Student: The target is a GFA family protein from Vibrio rumoiensis, possibly just one domain of it: MIQAQCHCGNIKLQLPKLTDTMTCCNCSICARYAALWGYYLQPEIEISVGEYGSRQYCRGDREILFHCCNQCGCVTHYSAIDVSPTSRVAVNYRMLEPQLIKELAIRYFDGANTFKVVEKVQFTGLL

The starting design is a 68-residue minibinder: QNPYDYDDDEFGFAFDYTFRRLRRAGGRSAEDFVRMFADHMDIDMSDGRAEPTLERARALFRDRMAHQ

Modelled complex:
Amino acid sequence: MIQAQCHCGNIKLQLPKLTDTMTCCNCSICARYAALWGYYLQPEIEISVGEYGSRQYCRGDREILFHCCNQCGCVTHYSAIDVSPTSRVAVNYRMLEPQLIKELAIRYFDGANTFKVVEKVQFTGLL
Amino acid sequence: QNPYDYDDDEFGFAFDYTFRRLRRAGGRSAEDFVRMFADHMDIDMSDGRAEPTLERARALFRDRMAHQ
């Protein structure tokens, strides 16, 4: 099991394994979050929210909710509005220890226009 | 070598996008879904190498619809 968390530890995520890549989407909200997404099926991961709670930002045109910590403000993951056993959760890999992700390939995804993968490159530093 | 052997993430992006579009148009047909999925991914549906990916899409669509 691999753990990710927001900076203050209020939101914790338990992941079964690292994904092979992490996804950088160019859509307007993902660009603002500077997020790197690792995808899981909803049942594969466990998420706990501590005493400070979380808030959600709905992107209804994509039918997803972004979750962030009410204390430190980190955006930790997004989930489907309508959850099923096959729904995917995107974990923001910036919530993992940097040493765990420093060599993961980055998949560039054109979420702003085509909704297709553009390219994949080796991550070699800060993004 | 199969050009349609997408990894789980790329498959998932295409699936979720296509599912959302079909449902908003009121569609429920697995055949229509698979056609839209293939169109989005530029899959030649007459290419036998596509069959595993198209069946994966069809099966997941049916499962997702059963949970509606």

How does it sit?

Tutor: Its first helix lies across the target's strands, with Phe13 against target Tyr39, Arg88 and Phe109. Binder Asp9 and Asp16 pair with target Arg107 and Arg88, while binder Arg23 and Arg24 pair with target Glu63. The second helix brings His40 to target Phe115 and Lys116, and the third meets target Pro85 and Thr86. All structures and binding effects here are computed, and only experiments could confirm them.

Student: What happens with E10M, R23Y, R24N and H67R?

Tutor: Predicted affinity is much lower, and no reliable pose emerges. The changes remove both binder arginines that pair with target Glu63, which may be costly, but they also alter contacts with target Val117 and Pro85. The start remains the parent sequence.

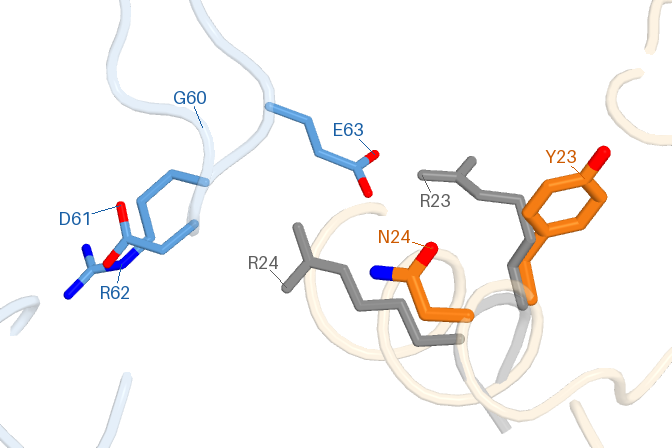
R24N and R23Y overlaid on the earlier pose near target Asp61 and Glu63, with old side chains gray, new ones orange and target residues blue. Throughout, dashed lines are the polar contacts of just the one model drawn; a bond that most other predictions lack is treated as absent in the text.

Student: How about G12Y, R24Y and H40Q?

Tutor: That variant is far inferior by the score, and its placement is uncertain. In the parent sequence, Gly12 hydrogen-bonds to target Arg88 through its backbone, Arg24 pairs with target Glu63, and His40 lies against target Phe115 and Lys116. Any of these could be disturbed.

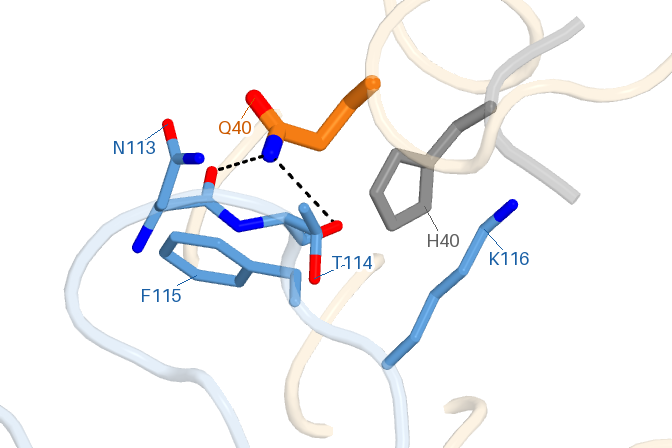
H40Q beside target Phe115 and Lys116.

Student: And H40G, D63N and R64L?

Tutor: Predicted affinity is sharply lower, without a dependable pose. Glycine removes the binder's His40 ring, and leucine cannot make side-chain hydrogen bonds as binder Arg64 can near target Thr86. Binder Asp63 only grazes that threonine, so the other two changes are likelier suspects.

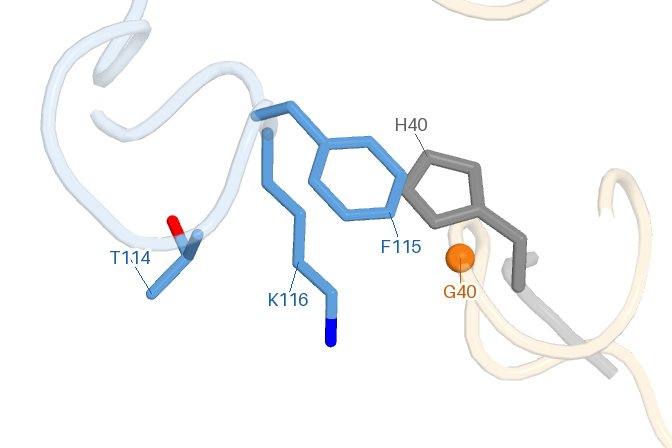
H40G near target Thr114, Phe115 and Lys116.

Student: What do E10S, D16E and Y17A do?

Tutor: They leave the design far inferior by the score, with no trustworthy placement. Serine and alanine shrink binder side chains that rest on target Val117 and Phe115. Glutamate keeps the charge of binder Asp16, but its extra carbon might misalign the salt bridge to target Arg88.

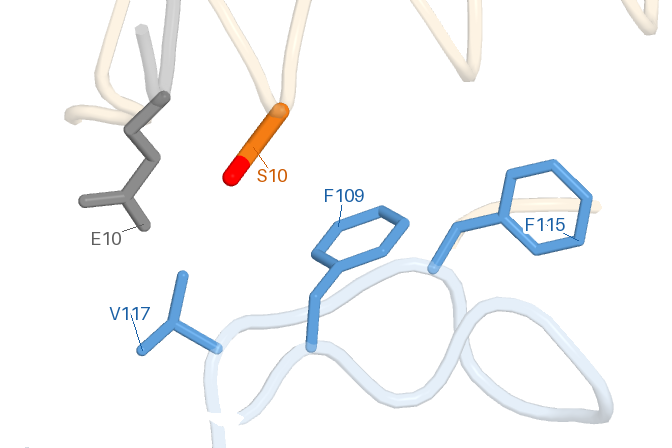
E10S near target Phe109, Phe115 and Val117.

Student: What about D7N, D9L and F13R?

Tutor: Predicted affinity ends up much lower, and the pose is unresolved. Binder Asp7 and Asp9 both pair with target Arg107. Removing their charges while adding an arginine near target Arg88 plausibly turns attraction into repulsion.

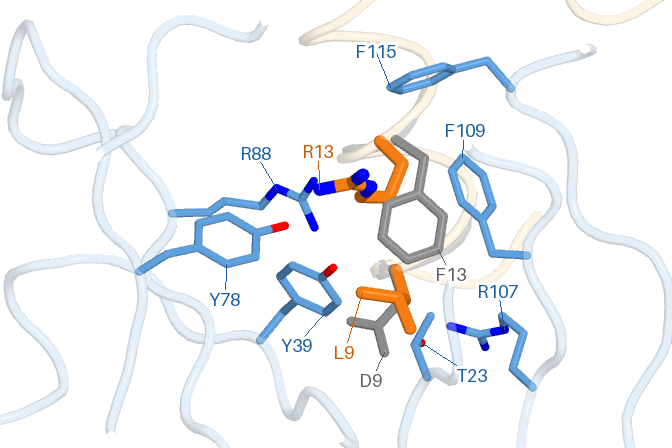
F13R and D9L overlaid on the earlier pose near target Tyr39, Arg88 and Arg107.

Student: Suppose the changes are F13E, R23K and R24N?

Tutor: By the score, this is far inferior, and no convincing complex forms. The binder gives up the Phe13 ring that contacts target Tyr39 and Phe109, along with the Arg24 charge facing target Glu63. Lysine keeps position 23 positive. Their separate effects are unknown.

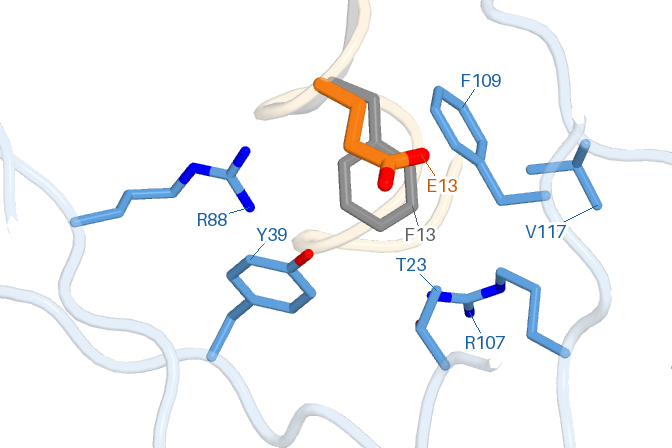
F13E overlaid on the earlier pose near target Tyr39, Arg88 and Phe109.

Student: How do F13D, R20W and H67Y fare?

Tutor: Predicted affinity is higher, and this becomes the parent sequence. Binder Asp13 bridges target Arg88 and Arg107 while still touching Phe109. Trp20 gives up a hydrogen bond to target Asp61, but removes a positive charge beside target Arg62 and reaches Ile64. Tyr67 adds target Ser84 to its Pro85 contact. Together these apparently outweigh lost contacts at binder Asp7, Asp9 and Glu10. The earlier glutamate at 13 may be too long, or its companion changes may be responsible.

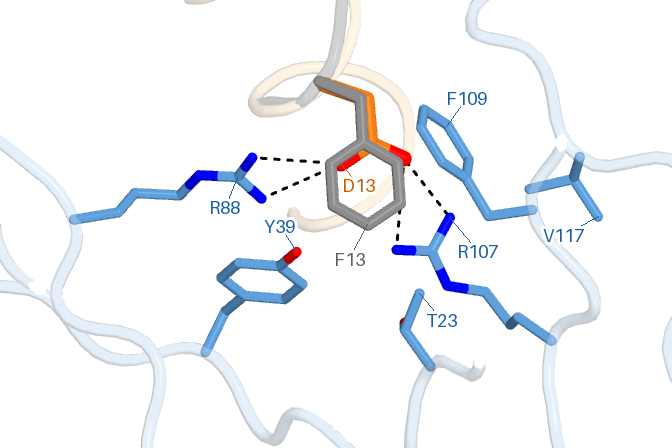
F13D among target Arg88, Arg107 and Phe109.

Student: From there, what of D16K, D63A and Y67F?

Tutor: The result is far inferior by the score and cannot be placed with confidence. Lysine reverses the binder charge paired with target Arg88, the most obvious liability. The other changes trim a marginal contact with target Thr86 and remove a hydroxyl from the ring beside target Ser84 and Pro85.

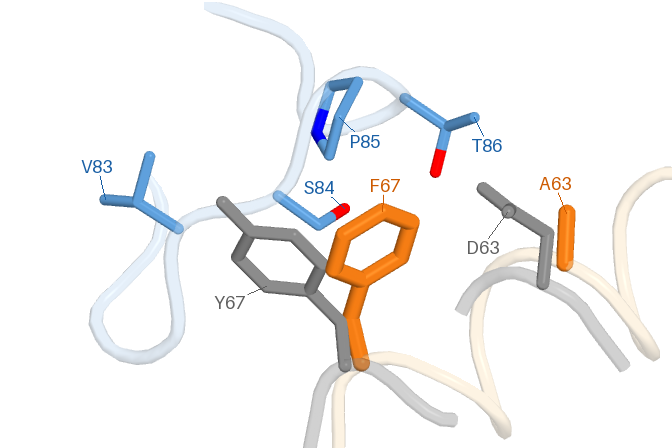
Y67F and D63A near target Ser84, Pro85 and Thr86.

Student: And D13Q, D16E and H40W?

Tutor: Much lower predicted affinity follows, with no settled pose. Neutral glutamine cannot reproduce the salt bridges from binder Asp13 to target Arg88 and Arg107. Position 16 also lengthens, and tryptophan may crowd target Phe115 and Lys116.

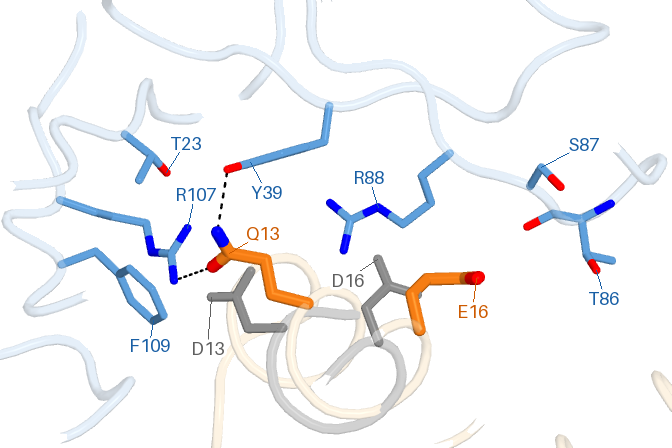
D13Q and D16E near target Arg88 and Arg107.

Student: What comes of G12L, D13Q and Q68N?

Tutor: They are far inferior by the score, leaving the pose in doubt. Binder Gly12 and Gln68 only brush target Arg88 and Asp82, respectively. That directs suspicion toward the charge lost at 13, though the added bulk of leucine could matter too.

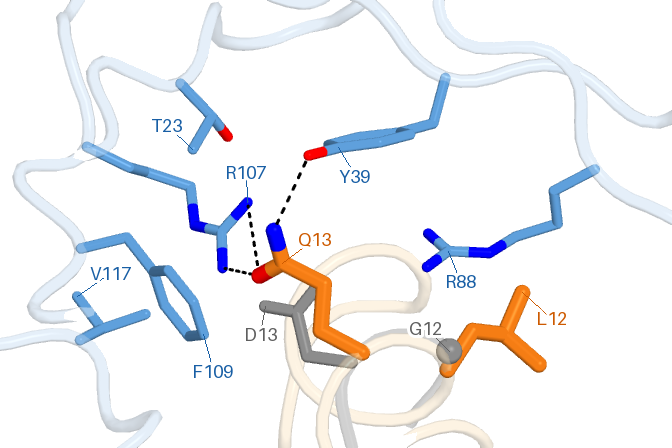
D13Q and G12L near target Arg88, Arg107 and Phe109.

Student: How about D9Y, D16E and Q68N?

Tutor: Predicted affinity is far lower. Binder Tyr9 hydrogen-bonds to the backbone of target Asp20 and still contacts Arg107, but the salt bridge is gone. Glu16 scarcely reaches target Arg88, losing another, while Asn68 stays peripheral. The new hydrogen bond seems poor compensation for two charge pairs.

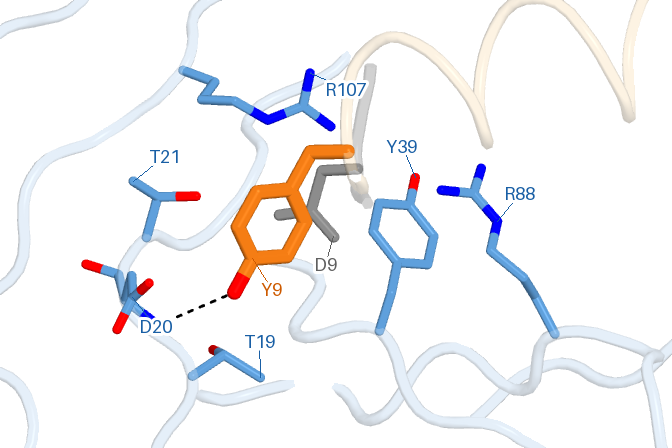
D9Y near target Asp20 and Arg107.

Student: What about D9T, D16E, Y17W and R24Q?

Tutor: This one is inferior by the score, though less drastically. The same two salt bridges disappear. Binder Thr9 contacts target Tyr39 and Arg107, and its backbone bonds to Arg88. Trp17 retains the contact with target Phe115, Gln24 bonds to the backbone of target Asp61, and binder Arg23 pairs with target Glu63. These may cushion the loss, but the parent sequence stays.

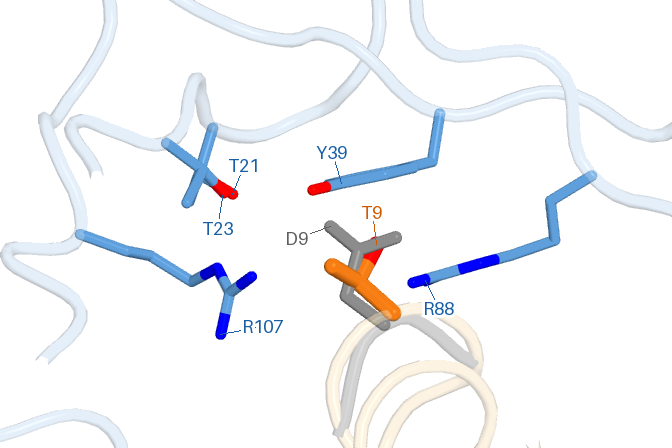
D9T near target Tyr39, Arg88 and Arg107.

Student: And E10L, D13S, H40V and D42E?

Tutor: Predicted affinity comes out much lower. Binder Ser13 offers target Arg88 a hydrogen bond in place of two salt bridges. Val40 still touches target Phe115 but loses the histidine's hydrogen bonds, and Glu42 touches target Lys116 without pairing with its charge. Gains such as binder Leu10 meeting target Phe109 and binder Asp7 pairing with Arg107 appear insufficient.

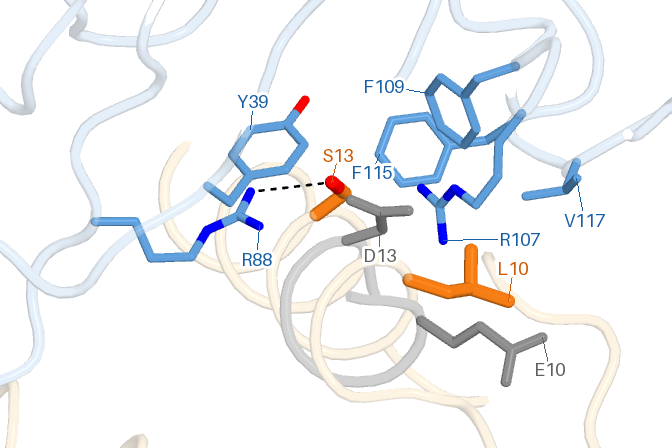
D13S and E10L near target Arg88, Arg107 and Phe109.

Student: What happens with D9W, R24N and D63Y?

Tutor: The variant proves far inferior by the score, with no credible pose. Binder Arg24 and Asp63 make only faint contacts in the parent sequence, whereas Asp9 pairs with target Arg107. Losing that pair may hurt, as might accommodating two large rings.

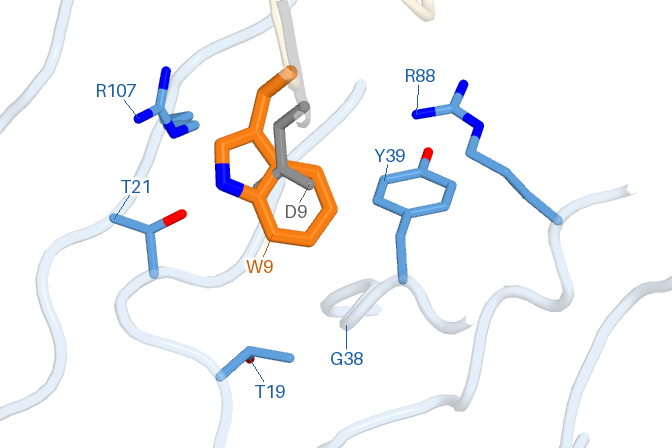
D9W near target Tyr39, Arg88 and Arg107.

Student: How do D13V, H40W and R64H compare?

Tutor: They give much lower predicted affinity and an uncertain placement. All three replace hydrogen-bonding or charge-paired binder residues: Asp13 at the target's two arginines, His40 at target Phe115, and Arg64 at target Thr86. Valine offers those arginines no charge, though the blame cannot be divided.

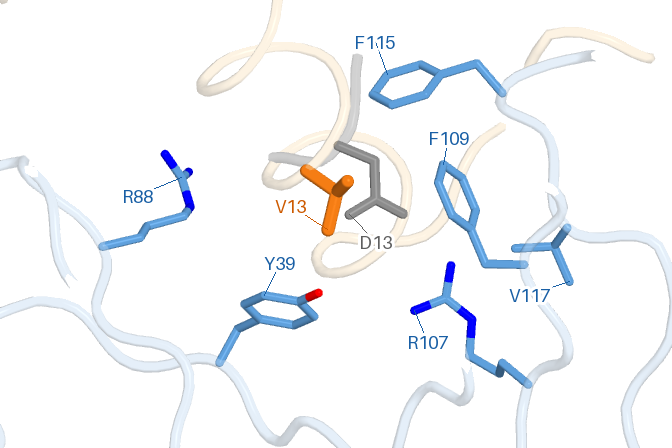
D13V near target Arg88, Arg107 and Phe109.

Student: What of G12Y, W20R and D63V?

Tutor: The combination is superior by the score and becomes the parent sequence. Binder Tyr12 rests against target Leu41 and Arg88, adding surface that glycine lacks. Arg20 regains its bond to the backbone of target Asp61, but leaves Ile64 and again sits near positive Arg62. Val63 only grazes target Thr86, while binder Arg24 gains a bond to the backbone of target Gly60. Tyr12 is a plausible contributor, so the earlier setback with G12Y may reflect its different context.

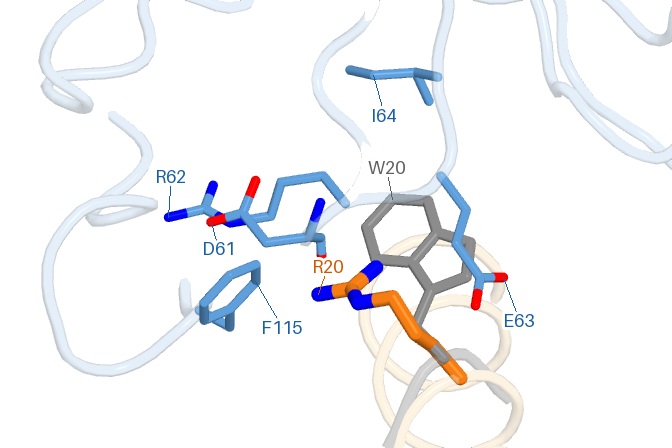
W20R near target Asp61, Arg62, Glu63 and Ile64.

Student: And A14G, F19W, R20W and L60V?

Tutor: Predicted affinity is higher, so these changes are kept. Binder Trp20 hydrogen-bonds to the backbone of target Arg62 and lies against Arg62, Glu63, Ile64 and Phe115. Val60 preserves the contact with target Thr86, which Val63 now joins. Binder Tyr12 gains a backbone bond to target Arg88, while Arg24 loses its links to target Gly60 and Glu63. Binder Gly14 and Trp19 have no consistent target contact, so the interface doesn't reveal their role.

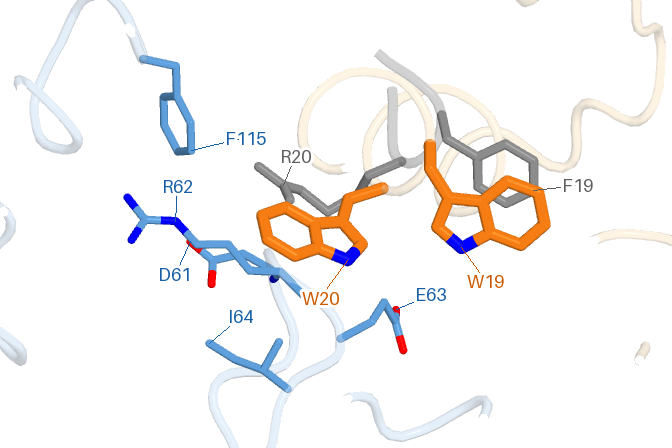
R20W and F19W with target Arg62, Glu63, Ile64 and Phe115.

Student: Which design is best overall?

Tutor: The one from that step, which is far superior to the start by the score and has a confidently predicted interface. It carries G12Y, F13D, A14G, F19W, R20W, L60V, D63V and H67Y: QNPYDYDDDEFYDGFDYTWWRLRRAGGRSAEDFVRMFADHMDIDMSDGRAEPTLERARAVFRVRMAYQ

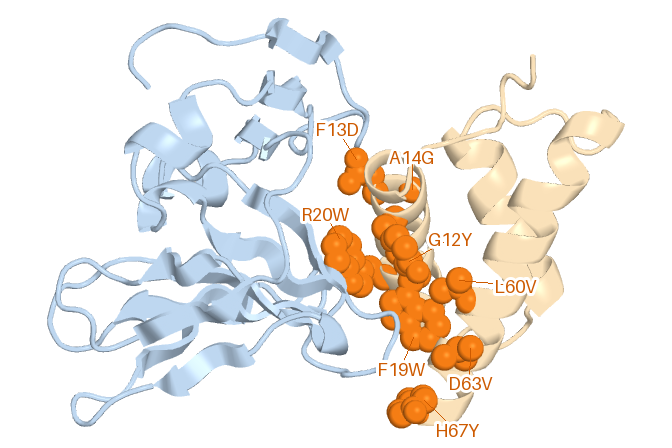
The whole final complex, with the target pale blue, the binder pale orange and side chains that differ from the start as orange spheres.

Student: What does this target want from a binder?

Tutor: The predictions favor aspartates at binder positions 9, 13 and 16, facing target Arg88 and Arg107. Around them they favor aromatic rings: Tyr12 at target Leu41, Tyr17 at Phe115, and Trp20 at Ile64 and Phe115, although arginine at 20 also appears in an improved design. They favor keeping binder Arg24 at target Asp61, and His40 and Asp42 at target Phe115 and Lys116. On the third helix, Val60, Val63, hydrogen-bonding Arg64 and Tyr67 cover the target's Ser84 to Thr86 loop.

Since every step combines changes, these preferences are inferences. The predictions argue against neutral or positive replacements for the three aspartates, against lengthening Asp16 to glutamate, and against replacing His40 or Arg64.